RusA is a bacterial endonuclease that cuts Holliday junctions, the four-way DNA structures formed during recombination. The site on this gammaproteobacterial version spans one face of a helix, the neighbouring strands and the loops beside them.

The target sequence: MYRLVLPFPPSNNTYYRHVDNKVVLSKKGRLYKADVAKVLESYGYARLMIDKPVICRLELYRPDKKKKWDSDNYFKGVYDSLSHAGFWVDDHLVVESQARKMEPDGLGRVVVNVDYDMGNTF

The starting design, a 66-residue helical minibinder: NDDDDDEDEEELIAWAARLLEEYEGEEEIVAAANSPEGRRERRRHRGRNMQVILAEARMALARARQ

A model of the two together, with the target as the first chain:
Amino acid sequence: MYRLVLPFPPSNNTYYRHVDNKVVLSKKGRLYKADVAKVLESYGYARLMIDKPVICRLELYRPDKKKKWDSDNYFKGVYDSLSHAGFWVDDHLVVESQARKMEPDGLGRVVVNVDYDMGNTF
Amino acid sequence: NDDDDDEDEEELIAWAARLLEEYEGEEEIVAAANSPEGRRERRRHRGRNMQVILAEARMALARARQ
């Protein structure tokens, strides 16, 4: 089981931008990806390269008091950033994704819980 | 104010390092960051992501132990 506390991610639509018929990583997306890599270095997970199926659960603490938002709009930025940081080999290994809205407390963040999916019921 | 933040960032990193030395768990760190002192420190350095500052502090503490 791994537990990571990362910066609150940009939404999927903010992580990417459309420029001249191309989909590119936005400036906010580049910053987030770099920030995640630094956080993973501090945990010692930067070259972990998990290569087995996992279950991933996000706990989303918004940095603001916005009340109307979709919890499922934050996976792409987190998963892409974790792949880039070397946490797992590829995010196709995630066999189950969950996102939960948490009560804002003034410190925007996402808590990422990763468990190995054994693929069996013991 | 991007270019002259290095000294302010070092102060914020030092503060975050004290939090990591004083507290064992995530919940205590969050509570300390939301305390009156913690909010003052975070306001001094608006635009700095707390999770990045904590990461810098962890790495600084690890280097000091070697």

All structures and changes in binding described here were predicted by computer, and none was measured in the lab.

At the start, the binder's fourth helix lay across the site, with Q51 against target V5, L6 and P7 and later residues along the target helix from D35 to Y43. Binder V30, R42 and M50 surrounded target L107, while binder E26 formed a salt bridge with target R3. Each design was compared with the parent sequence, meaning the best one so far. Mutations always refer to the binder.

The first design combined N49L, Q51W and A55Y, and ranked far worse. Loop residue N49 had rested against target P7, and A55 against target K38 and V39. The variant could not be placed reliably on the target, so its contacts are unknown. Tyrosine may have been too large for the space alanine had occupied.

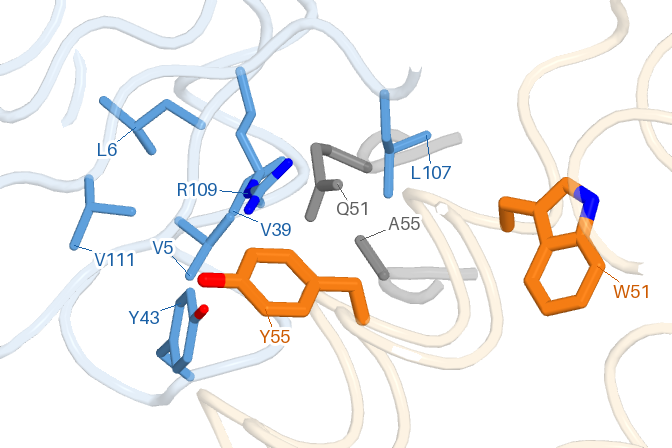
Q51W and A55Y overlaid on the parent's pose near target V5, V39 and L107, with old side chains in gray, new ones in orange and target residues in blue. Here and below, any dashes link polar atoms that lie close in one sampled model; the discussion ignores those that don't recur across predictions.

With D5E, Q51W and A62R, the design ranked better and became the parent sequence. W51 kept glutamine's contacts with target V5, L6 and P7, reached R109 and hydrogen-bonded to the backbone of G108. Tryptophan plausibly suits this spot because its broad ring can cover nonpolar surface while its NH donates a hydrogen bond. R62 also gained a hydrogen bond, to the backbone of target S42, so the credit may be shared. Binder position 5 stayed off the interface.

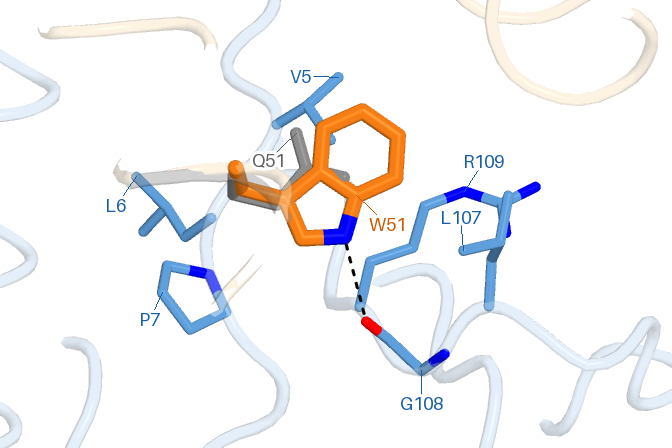
Q51W among target V5, L6, P7, L107, G108 and R109.

E26W, V52E and M59T together ranked far worse, leaving no dependable model of the complex. Tryptophan could not replace the salt bridge from E26 to target R3, and V52E put a negative charge where valine had touched target D35, itself acidic. Threonine also offered less nonpolar surface than M59 had laid against target K38, E41 and S42. Any of these could have hurt.

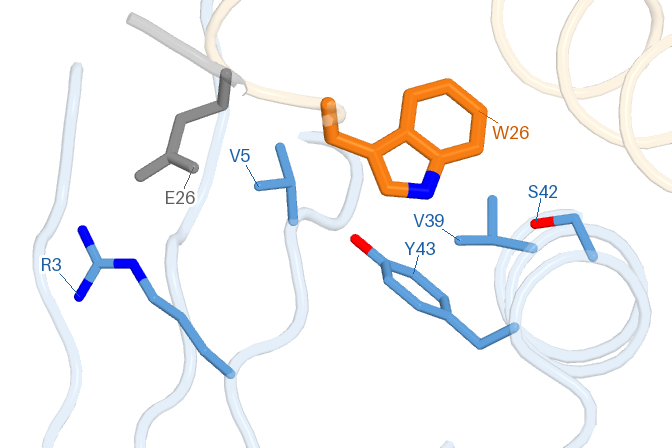
E26W with target R3, V5, V39, S42 and Y43.

A design carrying A55L, E56N and R58K also ranked far worse. In the parent, E56 had formed a salt bridge with target K38, and R58 a hydrogen bond with target S42. The new binding geometry was uncertain, but losing the acid or crowding position 55 against the target helix may have contributed.

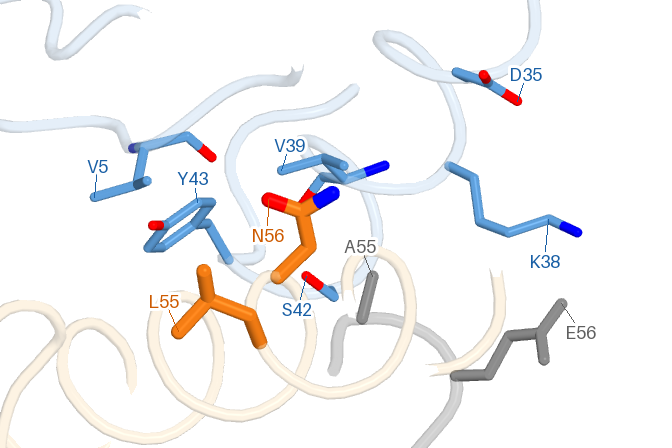
E56N and A55L superimposed on the parent's pose, beside target D35, K38, V39 and S42.

Combining the reversions E5D and W51Q with E56K gave a design that ranked worse. Q51 still touched target V5, L6 and P7, but lost the R109 contact and the hydrogen bond to G108. K56 stayed against target K38, with like charges replacing the salt bridge. The result fits a useful role for W51, though the charge reversal could also explain it.

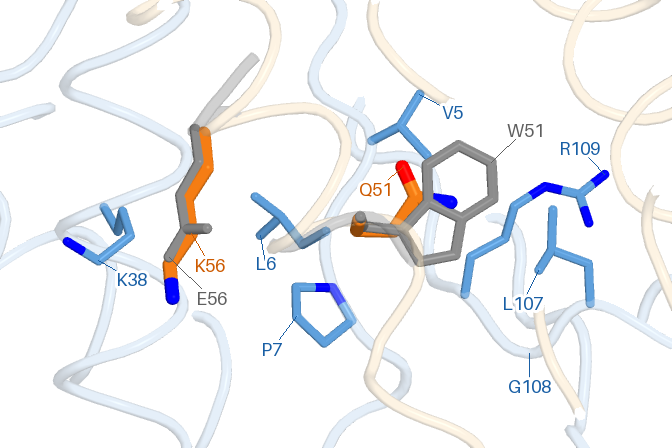
W51Q and E56K with target residues including V5, P7, K38 and G108.

M50F, V52R and R62D produced a design that ranked better, and all were carried forward. Phenylalanine took over methionine's contact with target L107, setting an aromatic ring against the leucine. Where valine had only touched target D35, R52 formed a salt bridge with it and also reached K38. These gains may have outweighed the loss of hydrogen bonds to target S42 from both position 62 and R58.

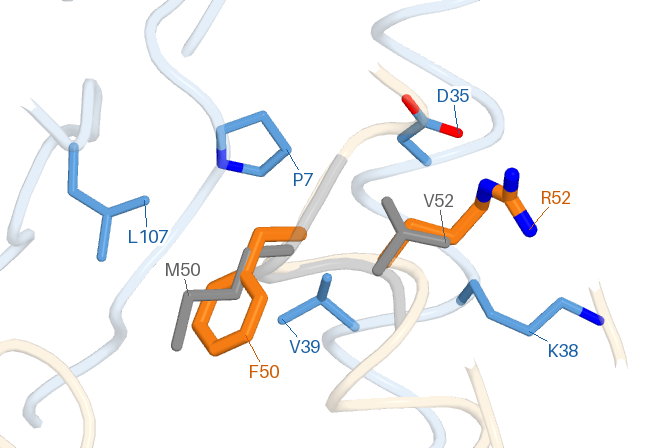
V52R and M50F near target P7, D35, K38, V39 and L107.

The design with V30F, A33K and M59A ranked far worse, and its position on the target was unresolved. V30 and A33, on the binder's second helix, had both sat against target L107, with V30 also touching R109. Larger side chains may not have fitted there, while alanine at 59 removed most of a side chain that had covered the target helix.

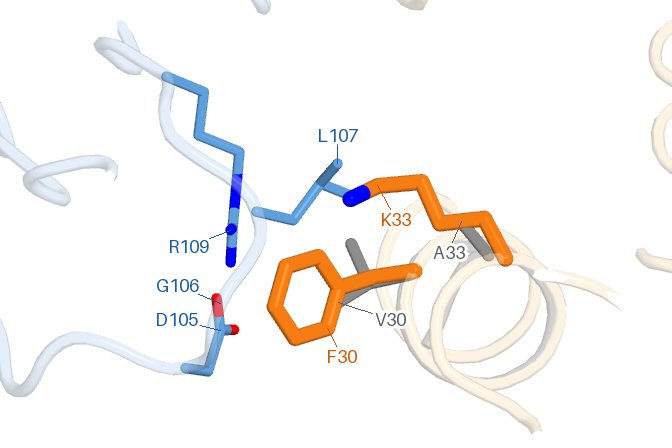
V30F and A33K overlaid on the parent's pose by target D105, G106, L107 and R109.

Next came E26R, E56Q and M59R, which ranked far worse and yielded no trustworthy pose. The design put arginines where the parent had faced target R3 and K38, and neutralized E56, another neighbour of K38. Repulsion from these basic target residues is a reasonable guess at the cause.

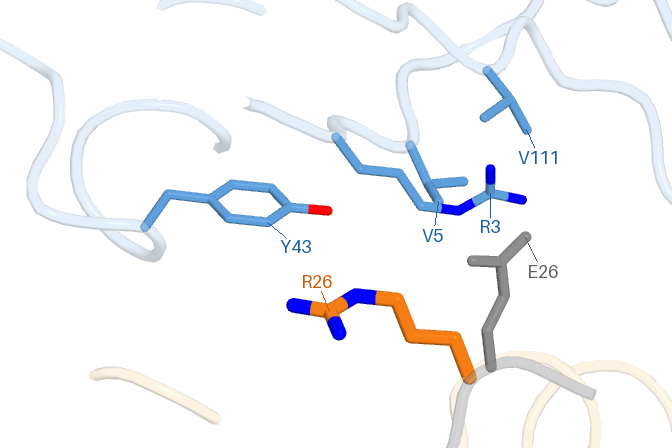
E26R superimposed on the parent's pose, with target R3, V5, Y43 and V111.

The chemically mild set A33S, E56Q and R58K ranked far worse. A33 had touched target L107 and E56 target K38, while R58 only grazed target S42. With no reliable complex to inspect, these modest contacts do little to explain so large a drop.

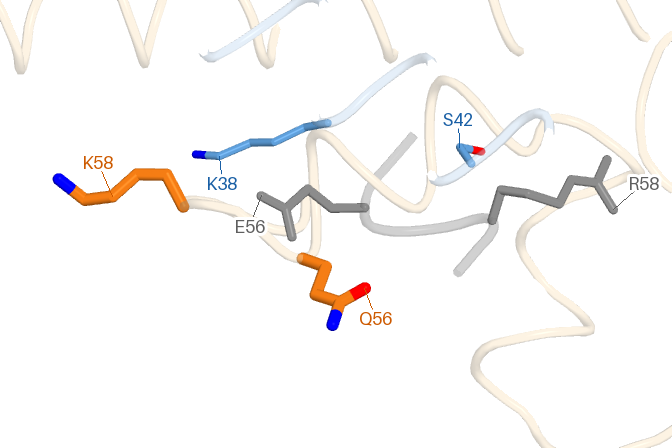
E56Q and R58K beside target K38 and S42.

N49D, F50M and A55S ranked far worse as a group. D49 still met target P7, M50 still met L107, and S55 kept the V39 contact while adding a hydrogen bond to S42. Binder E26 even gained a salt bridge with target R109, although M59 lost touch with K38. The contacts offer no clear explanation, but less nonpolar character at 55 or the lost ring at 50 may have mattered.

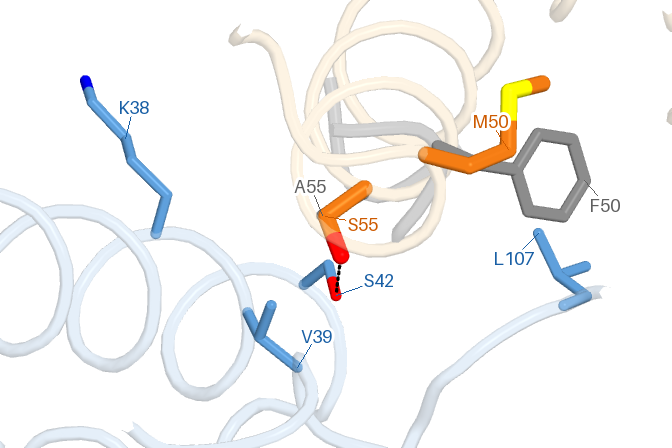
A55S and F50M with target K38, V39, S42 and L107.

When W51Y was joined by R58S and M59H, the design ranked far worse. Tyrosine kept contact with target V5, L107 and R109, but lost L6, P7 and the hydrogen bond to G108, suggesting that the smaller ring was a poor substitute for tryptophan. The interface also thinned along the target helix, where S58 made no lasting contact and H59 touched only S42.

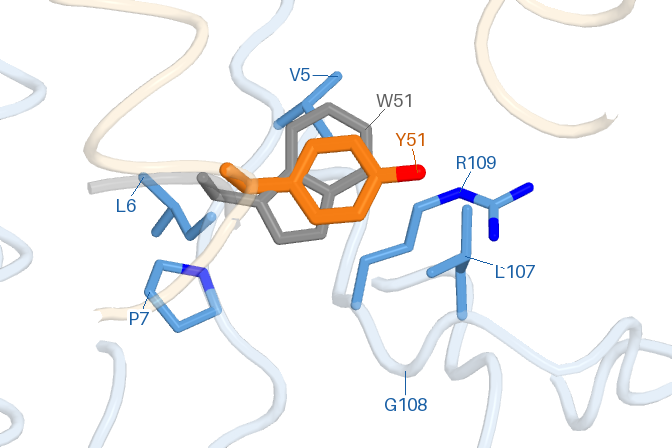
W51Y among target V5, L6, P7, L107, G108 and R109.

E26D, R58H and M59Q likewise ranked far worse. The shorter acid at 26 preserved both the salt bridge to target R3 and the V5 contact, and H58 rested against target S42. Q59, however, only brushed target K38 and E41, and binder R52 lost its K38 contact. A polar residue at 59 may have covered the helix less well than methionine.

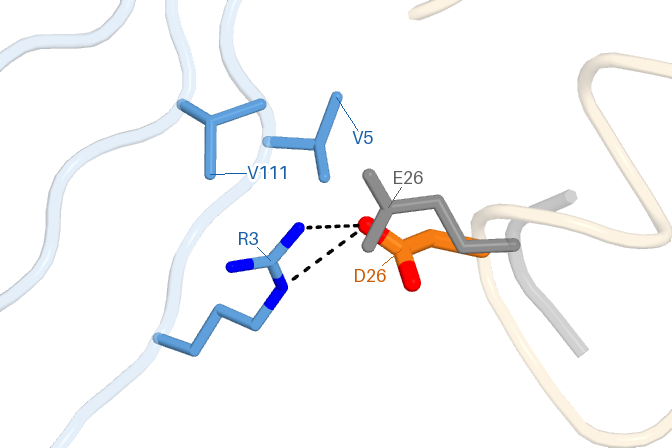
E26D next to target R3, V5 and V111.

A design with E26M, R42K and F50V ranked far worse, and no convincing bound structure emerged. It removed the acid facing target R3 and shortened binder R42 and F50, both of which had leaned on target L107. Poorer coverage of that leucine could have compounded the missing salt bridge.

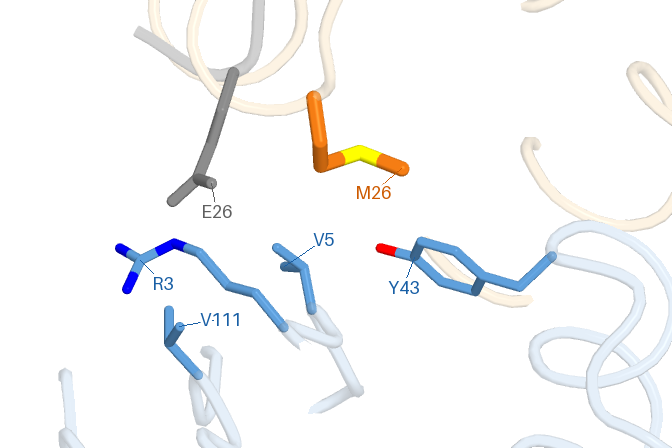
E26M with target R3, V5, Y43 and V111.

The pair E22R and D62R ranked about the same as the parent sequence and was not kept. Position 22 stayed clear of the target, while R62 and R58 both regained hydrogen bonds to target S42. Those bonds apparently added little, which hints that the earlier gain with A62R owed more to Q51W.

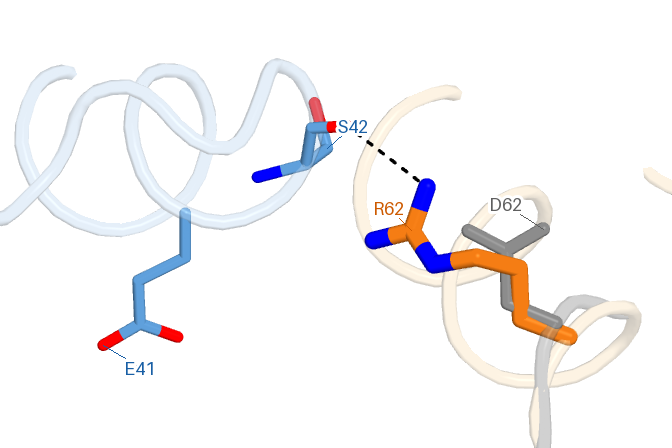
D62R beside target E41 and S42.

E41W with M59I ranked better, making this the new parent sequence. Binder position 41, on the third helix, had no consistent target contact before or after. I59 kept methionine's contacts with target E41 and S42 and gave up K38, which binder A55 now touched again. The compact, branched isoleucine may have let the helices sit more snugly, though an indirect effect of W41 cannot be excluded.

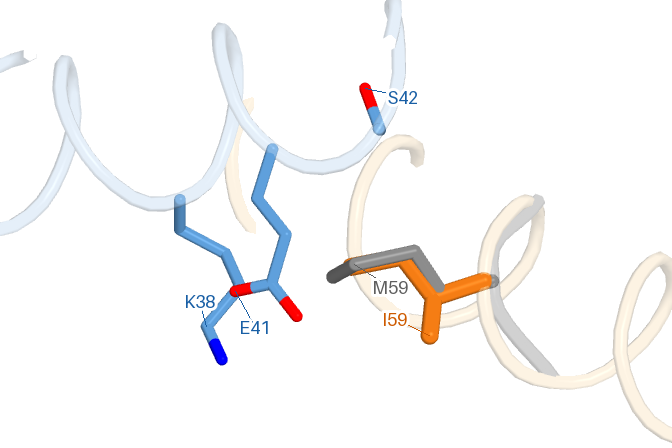
M59I with target K38, E41 and S42.

W15Y paired with A33L ranked far worse. Binder position 15 lay off the interface in both forms. L33 touched target L107 as alanine had, but binder F50 and W51 both lost their contact with it. The larger side chain may have displaced them, or Y15 may have altered the binder's own packing.

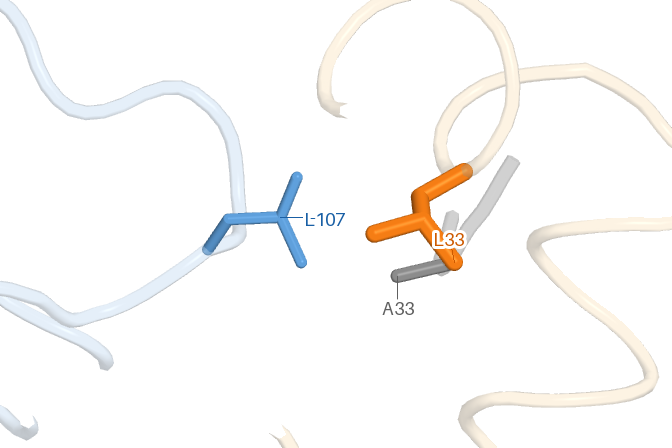
A33L against target L107.

The best design overall was therefore the one that added E41W and M59I, also carrying D5E, M50F, Q51W, V52R and A62D relative to the start. It ranked far better than the starting design, and its interface was predicted with confidence.

Its sequence: NDDDEDEDEEELIAWAARLLEEYEGEEEIVAAANSPEGRRWRRRHRGRNFWRILAEARIALDRARQ

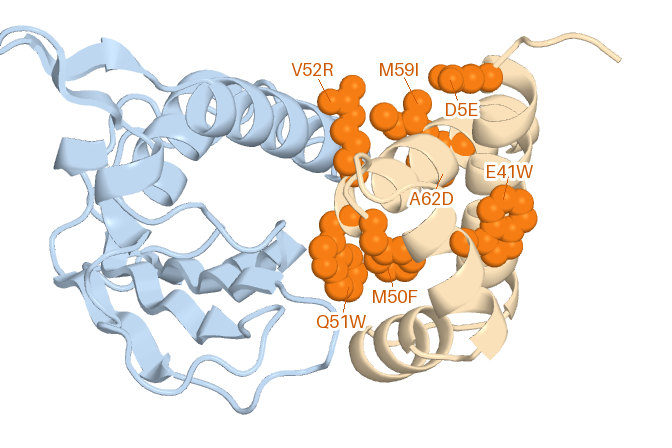
The whole final complex, with the target in pale blue, the binder in pale orange and side chains that differ from the start as orange spheres.

Because mutations came in groups, the lessons for individual positions are inferences. The predictions favor tryptophan at binder position 51, spanning target V5, L6, P7, L107 and R109 and hydrogen-bonding to the G108 backbone. They favor enclosing target L107 with an aromatic F50, small nonpolar V30 and A33, and the long side chain of binder R42, while binder N34 and R42 hydrogen-bond to the backbone of that target loop.

Along the target helix, the preferred binder had arginine at 52 for target D35, alanine at 55 against V39, glutamate at 56 near K38, arginine at 58 against S42, and a substantial nonpolar residue at 59, with isoleucine in the top design. Binder E26 and E27 supplied acids for target R3 and R109. The predictions argue against enlarging positions 30, 33 or 55, making 59 tiny or polar, and replacing the glutamates at 26 or 56. Extra hydrogen bonds to target S42 brought no evident gain in predicted binding.